The target is a nuclear transport factor 2 family protein from Streptomycetaceae: MPNPLTSKLSRSMFPSMSSDLSTTDSFLDAWASAELAGDAAALEPLLHERFRAVGPFGFLLDREQWLKRFADGLAYSAFSFSADEEAREVGGVTFVIGTQQQQGTYQGHRTDGAFRVSLALTGGPQWRLVGIHLSLRTPPTSPERQP

The starting design is a 68-residue helical minibinder: MSLIDILRRFVERELSDDDFPFSPSSLKEFIQYVREELKEAGASEETIEREVSFVVEFFMWLKAQKRQ

This is the structural model for those sequences.
Amino acid sequence: MPNPLTSKLSRSMFPSMSSDLSTTDSFLDAWASAELAGDAAALEPLLHERFRAVGPFGFLLDREQWLKRFADGLAYSAFSFSADEEAREVGGVTFVIGTQQQQGTYQGHRTDGAFRVSLALTGGPQWRLVGIHLSLRTPPTSPERQP
Amino acid sequence: MSLIDILRRFVERELSDDDFPFSPSSLKEFIQYVREELKEAGASEETIEREVSFVVEFFMWLKAQKRQ
């Protein structure tokens, strides 16, 4: 005996629960946590199938190359991201510009740094990273310099 | 010679030598070379550590770009 009222009520009252987990802030937290943990399996579902990355020296990586960084010897001991401006939504894409700070090693050699980073997210409420572009940060301003 | 000049020369060599080897011992030797050059140029220890970190980052990205 079908129960069409219960079925309709379930669908109509809760159209998508993924929106409760789907803020860009919650995505950025998950992404930063996966990077810090060096956890390619946690990072993989956060990447769009057509993901591309541009590194701070202009190198272009595809999705598979990006995921292999940890197996190739990258290990972060600190990783944080903070937005430098409000996120911008245009045509279903959310653009985030912020500062990534990291401490870690690559194949046992210390590699610490700070980068200006541009992120492109799509597919909300299940946001996925479709693009990341890193740029070197400007060194701190010298105290001896005057305008 | 600036760090950018050092890295640019390395990238140009890599692009012109399809079999250019990258190994852990070569990275260690190159890092030591960069440290000595910066020390001779009068850089502080803080500056040297920062620049060496960028060198390591550069090699990480270079290797990641290459299909393994």
């Amino acid at each position: 005996m079908p129960n069409p009222l219960t079925s309709k009520l379930s669908r109509s009252m809760f159209p998508s629960m993924s929106s409760d987990l789907s803020t860009t802030d919650s995505f950025l937290d998950a992404w930063a946590s996966a990077e810090l943990a060096g956890d390619a399996a946690a990072l993989e579902p956060l990447l769009h199938e057509r993901f591309r990355a541009v590194g701070p020296f202009g190198f272009l990586l595809d999705r598979e190359q990006w995921l292999k960084r940890f197996a190739d010897g990258l290990a972060y001991s600190a990783f944080s991201f903070s937005a430098d401006e409000e996120a911008r939504e245009v045509g279903g894409v959310t653009f985030v510009i912020g500062t990534q700070q990291q401490q870690g090693t690559y194949q046992g050699h210390r590699t610490d740094g700070a980068f200006r980073v541009s992120l492109a997210l799509t597919g909300g409420p299940q946001w996925r990273l479709v693009g990341i572009h890193l740029s070197l940060r400007t060194p701190p301003t010298s105290p001896e310099r005057q305008p | 010679m600036s760090l950018i000049d050092i890295l640019r020369r390395f990238v140009e060599r890599e692009l012109s030598d399809d079999d250019f080897p990258f190994s852990p011992s070569s990275l260690k030797e190159f890092i030591q070379y960069v440290r000595e050059e910066l020390k001779e140029a009068g850089a502080s220890e803080e500056t040297i550590e920062r620049e060496v970190s960028f060198v390591v980052e550069f090699f990480m990205w270079l290797k990641a770009q290459k299909r393994q």

The binder lays its third helix across a largely hydrophobic surface. Binder F58, W61 and L62 gather around target F59, while binder V56 and M60 meet target Y106. Alongside runs a polar target loop carrying H109, R110, T111 and D112. All structures and binding changes here are computed predictions, not laboratory measurements.

## Mutant 1

L7A, F54P and L62E give a binder predicted to bind much more weakly, with no reliable pose. Binder F54 and L62 normally rest on target L136 and F59, respectively. Proline probably disrupts the interface helix, and glutamate puts charge against an aromatic ring, though neither effect is isolated.

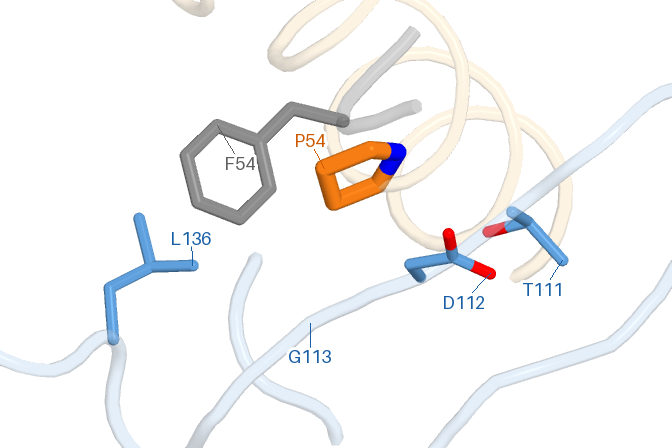
F54P overlaid on the earlier pose, with the old side chain gray, the new orange, and target T111, D112 and L136 blue. These views use one predicted model apiece and draw its polar contacts as dashes; the description keeps to bonds found in a majority of the models.

## Mutant 2

With E57S, F58D and W61F, predicted binding is far weaker. No convincing complex forms. Serine may be too short for binder E57's hydrogen bonds to target Q102 and T111, and aspartate is a poor replacement for a ring lying against target F57 and F59.

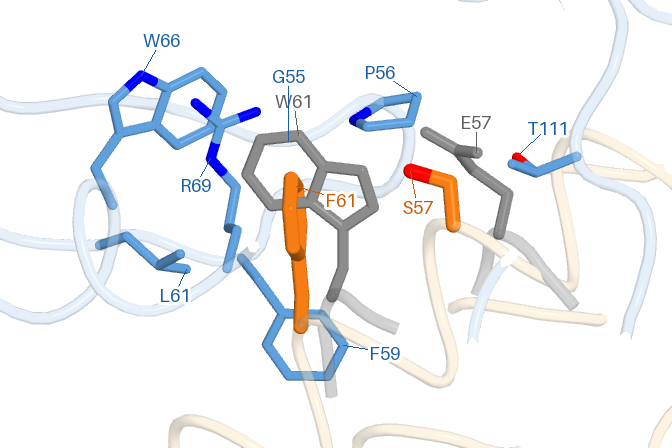
W61F and E57S near target F59, W66 and T111.

## Mutant 3

K28Y and W61T leave predicted binding about the same. Binder position 28 only grazes target H109 either way. Threonine keeps target F59 but gives up tryptophan's reach to target G55, P56, L61 and W66, suggesting that the large ring is dispensable.

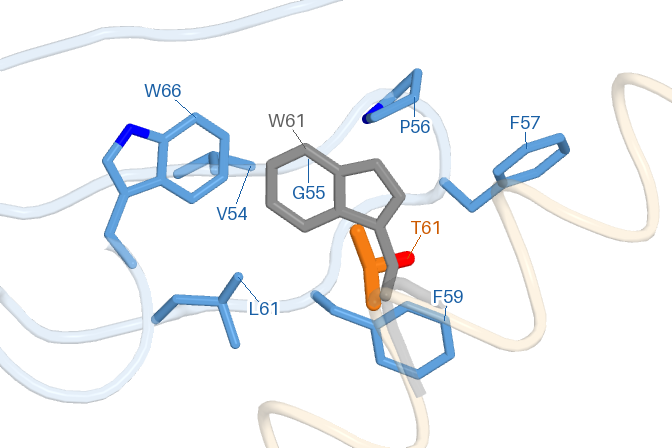
W61T among target P56, F59, L61 and W66.

## Mutant 4

The L7Q and A64V mutant is predicted to bind more weakly, and its placement is uncertain. Binder A64 sits against target L61, where branched valine may crowd. Binder L7 has no steady target contact, so any harm from glutamine may come through the binder's fold.

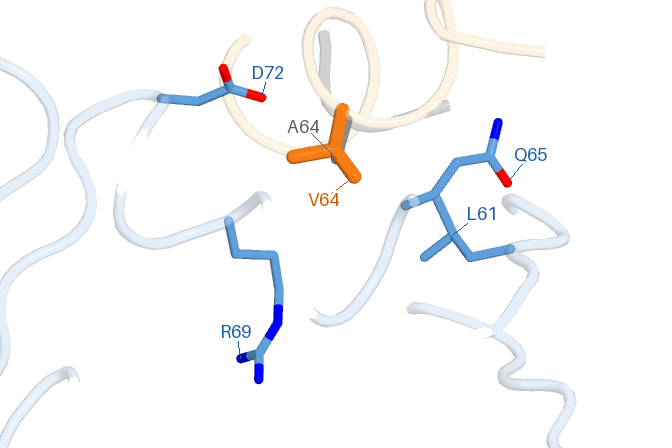
A64V beside target L61 and Q65.

## Mutant 5

L27R with E57S is predicted to bind far more weakly. With no dependable pose, I can only infer why: arginine may spoil binder L27's fit against target H109, while serine offers little to target F57 and F115, which glutamate touches.

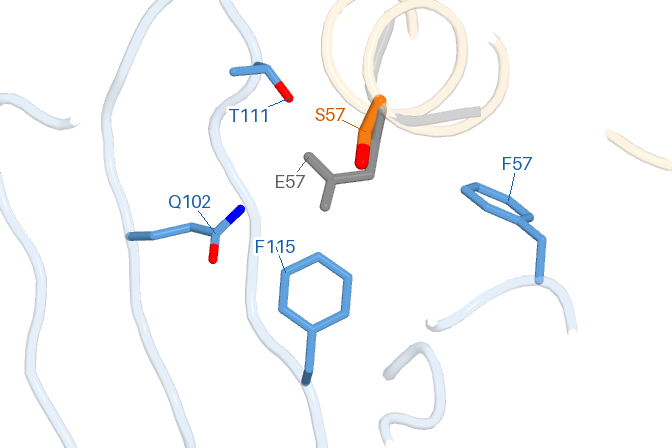
E57S with target F57, Q102, T111 and F115.

## Mutant 6

Carrying W61F and Q65E, the binder is predicted to bind more tightly and becomes the incumbent. Phenylalanine lets go of target V54 and L134 but retains G55, P56, F59, L61 and W66. Binder E65 preserves the hydrogen bond to target L60's backbone and adds contact with target L61. The smaller ring may fit more comfortably, but either substitution could be responsible.

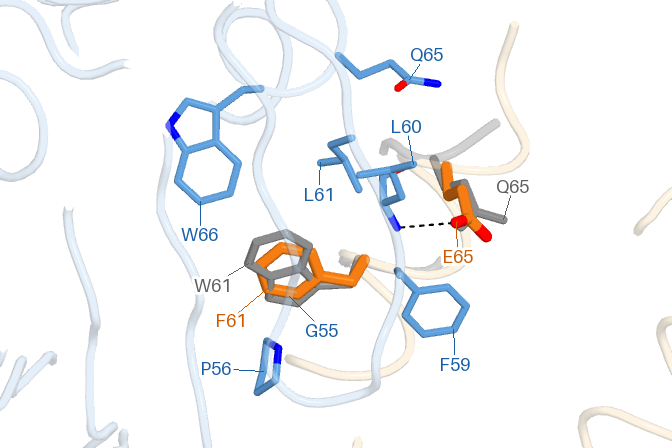
W61F and Q65E against target F59, L60, L61 and W66.

## Mutant 7

R9E, D19G and E57I make little difference to predicted binding. The first two lie outside the interface. Isoleucine forfeits the hydrogen bonds to target Q102 and T111 yet still touches target F57 and F115, so nonpolar contact may compensate.

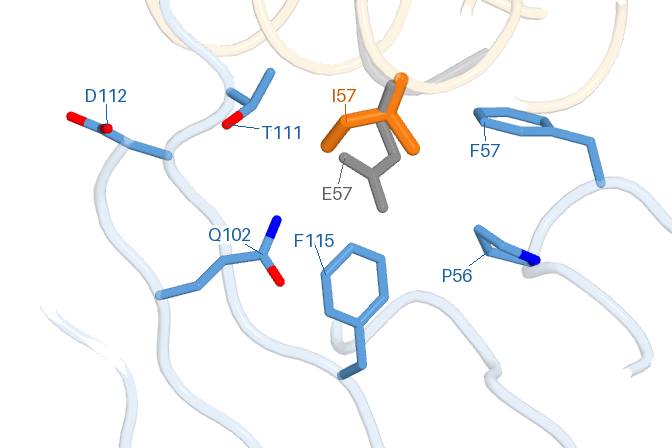
E57I amid target F57, Q102, T111 and F115.

## Mutant 8

Predicted binding weakens sharply with K28F, M60K and L62I. The binder has no trustworthy placement. I suspect the lysine, which brings charge where methionine nestles against target L74 and Y106, although isoleucine's branching could also disturb contact with target F59.

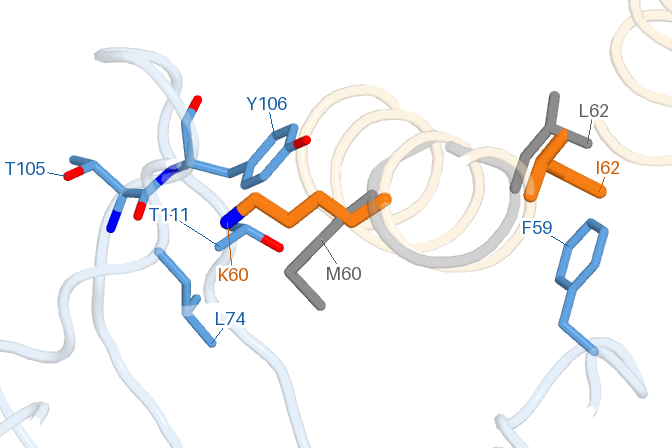
M60K and L62I superimposed on the earlier pose, near target F59, L74 and Y106.

## Mutant 9

E57I with Q68N is predicted to bind about as tightly as the incumbent, which stays. Isoleucine again keeps the aromatic neighbours without the hydrogen bonds. The binder's terminal residue loses only glancing contacts with target D62 and Q65.

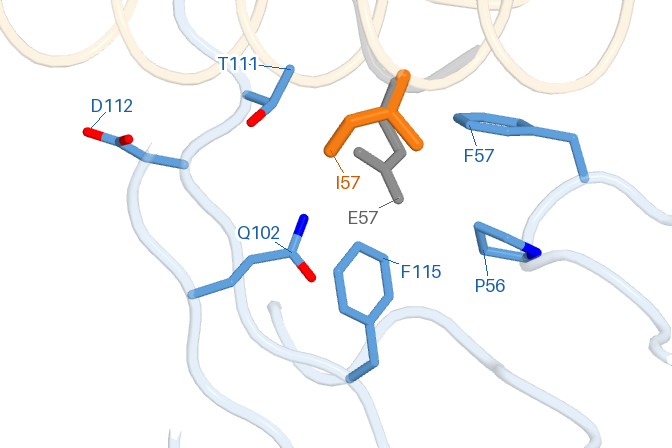
E57I facing target F57, T111 and F115.

## Mutant 10

Together, E57A, F58K and A64P are predicted to make binding much weaker. No clear pose emerges, and each substitution is suspect. Alanine offers neither glutamate's hydrogen bonding nor isoleucine's bulk, lysine replaces a ring against target F57 and F59, and proline probably distorts the helix beside target L61.

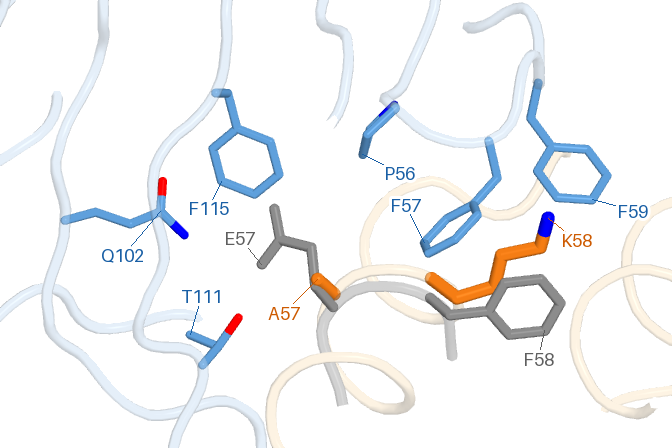
E57A and F58K near target F57, F59, Q102 and F115.

## Mutant 11

V52L and Q68N yield tighter predicted binding, and both are carried forward. Locally, little explains it: binder position 52 still just brushes target R110, and N68 skims target Q65. Elsewhere, binder L3 and E51 gain contact with target P140, and binder I4 with target F57. Since Q68N brings no evident gain in mutant 9, leucine may be adjusting how the helices sit.

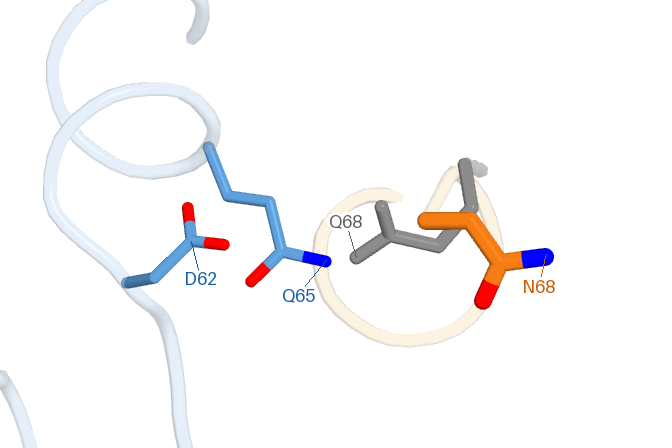
Q68N beside target D62 and Q65.

## Mutant 12

After R50K, E51R and F59Y, the binder is predicted to bind much more weakly. Binder E51 touches target P140 and hydrogen-bonds to target T141; arginine does neither. Binder Y59 stays on target Y106, but the pose shifts, bringing binder K50 onto target F57 while binder L3, I4 and L27 lose contacts. The charge reversal is a plausible cause.

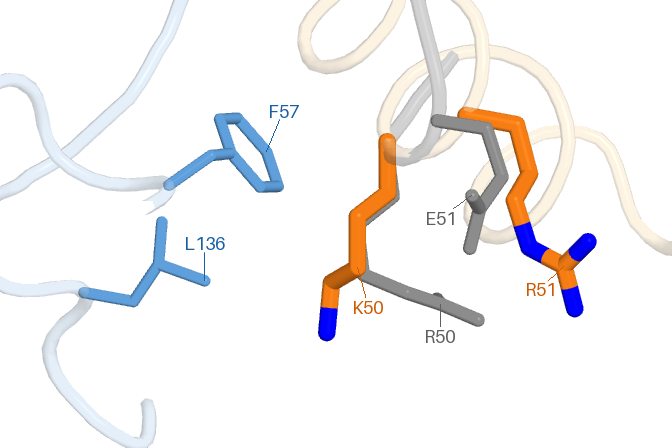
E51R and R50K near target F57 and L136, with the old binder overlaid on the new pose.

## Mutant 13

I4S, I31Y and A41V greatly weaken predicted binding. Tyrosine maintains contact with target H109, but serine loses target F57 and valine loses target P143. Binder L3 and E51 also leave target P140, suggesting that this edge of the interface matters.

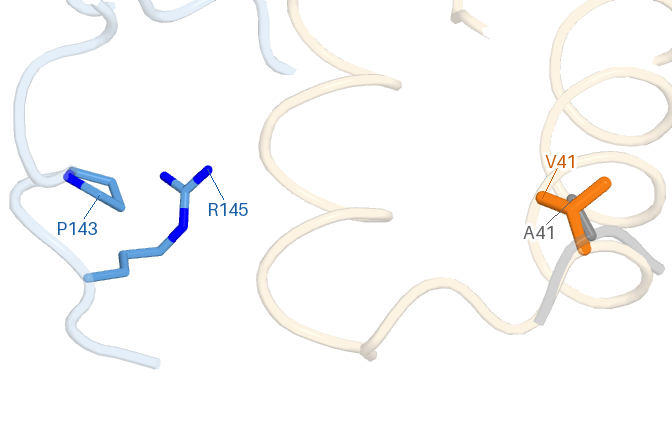
A41V with target P143 and R145.

## Mutant 14

For E51F with E65G, the prediction is far weaker binding. Phenylalanine loses glutamate's hold on target P140 and T141. Glycine, which tends to loosen helices, gives up target F59 and the hydrogen bond to target L60. The pose moves, and either loss could contribute.

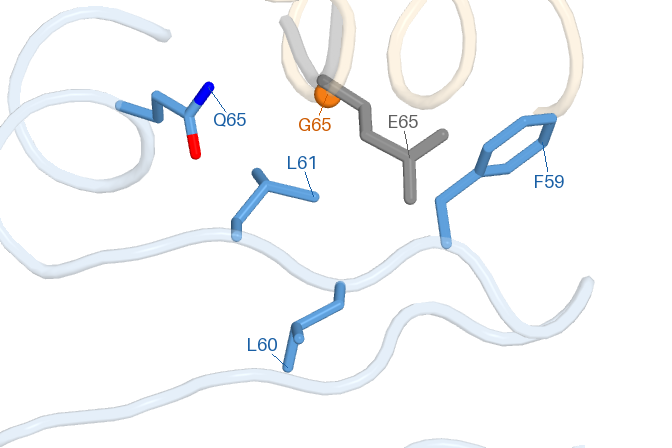
E65G near target F59, L60, L61 and Q65.

## Mutant 15

The combination of L7M, S53R and V56T is predicted to bind more tightly and replaces the incumbent. Threonine keeps valine's neighbours and adds a hydrogen bond to target R110's backbone. Binder R53 lies along target R110, T111 and D112, perhaps attracted by the aspartate, although the backbone hydrogen bond from this position to T111 goes. Binder M7 lightly touches target F57. A better match to the polar loop may explain the gain, but no substitution is tested alone.

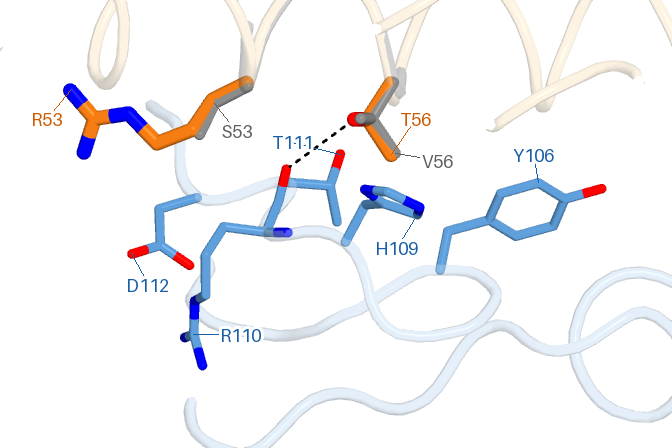
V56T and S53R along target Y106, R110, T111 and D112.

## Mutant 16

With L3A and M7I, the design is predicted to bind far more weakly. Alanine no longer reaches target P140, and binder positions 4 and 7 both lose target F57. The first helix seems to need enough nonpolar reach to stay engaged.

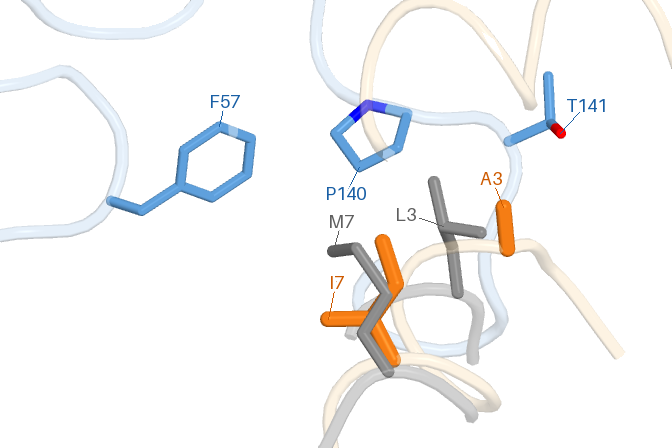
L3A and M7I near target F57, P140 and T141.

## What the target wants

The best design is mutant 15, predicted to bind much more tightly than the start through the combined L7M, V52L, S53R, V56T, W61F, Q65E and Q68N: MSLIDIMRRFVERELSDDDFPFSPSSLKEFIQYVREELKEAGASEETIERELRFVTEFFMFLKAEKRN

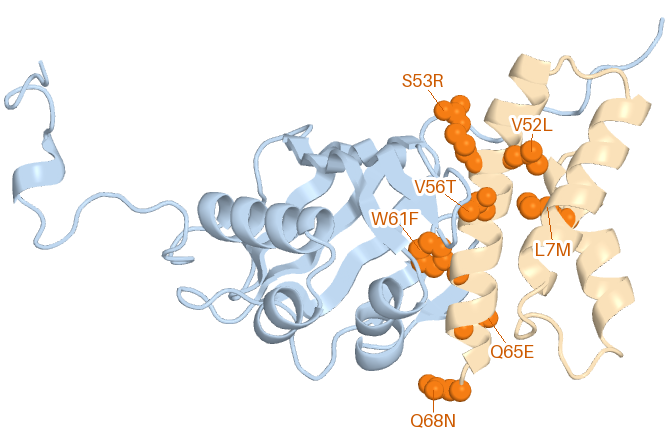
The final complex, target pale blue and binder pale orange, with substituted side chains as orange spheres.

The predictions favor an unbroken third helix with a hydrophobic face: binder F54, F58, F61 and L62 around target F57 and F59, binder M60 against target L74 and Y106, and a small residue at binder 64. Binder 61 need not be tryptophan, and binder 57 accepts glutamate or isoleucine, whereas serine and alanine there appear only in mutants predicted to be much weaker.

Around that face, they favor binder R53 and T56 along the target's polar loop, binder L27 against target H109, and glutamates at binder 51 and 65. Bulky aliphatic residues at binder 3 and 4 extend the interface to target P140 and F57. Although the substitutions come in groups, the predictions argue against proline or glycine in the interface helix, charge at binder 27, 58, 60 or 62, and trimming the first helix's contact residues.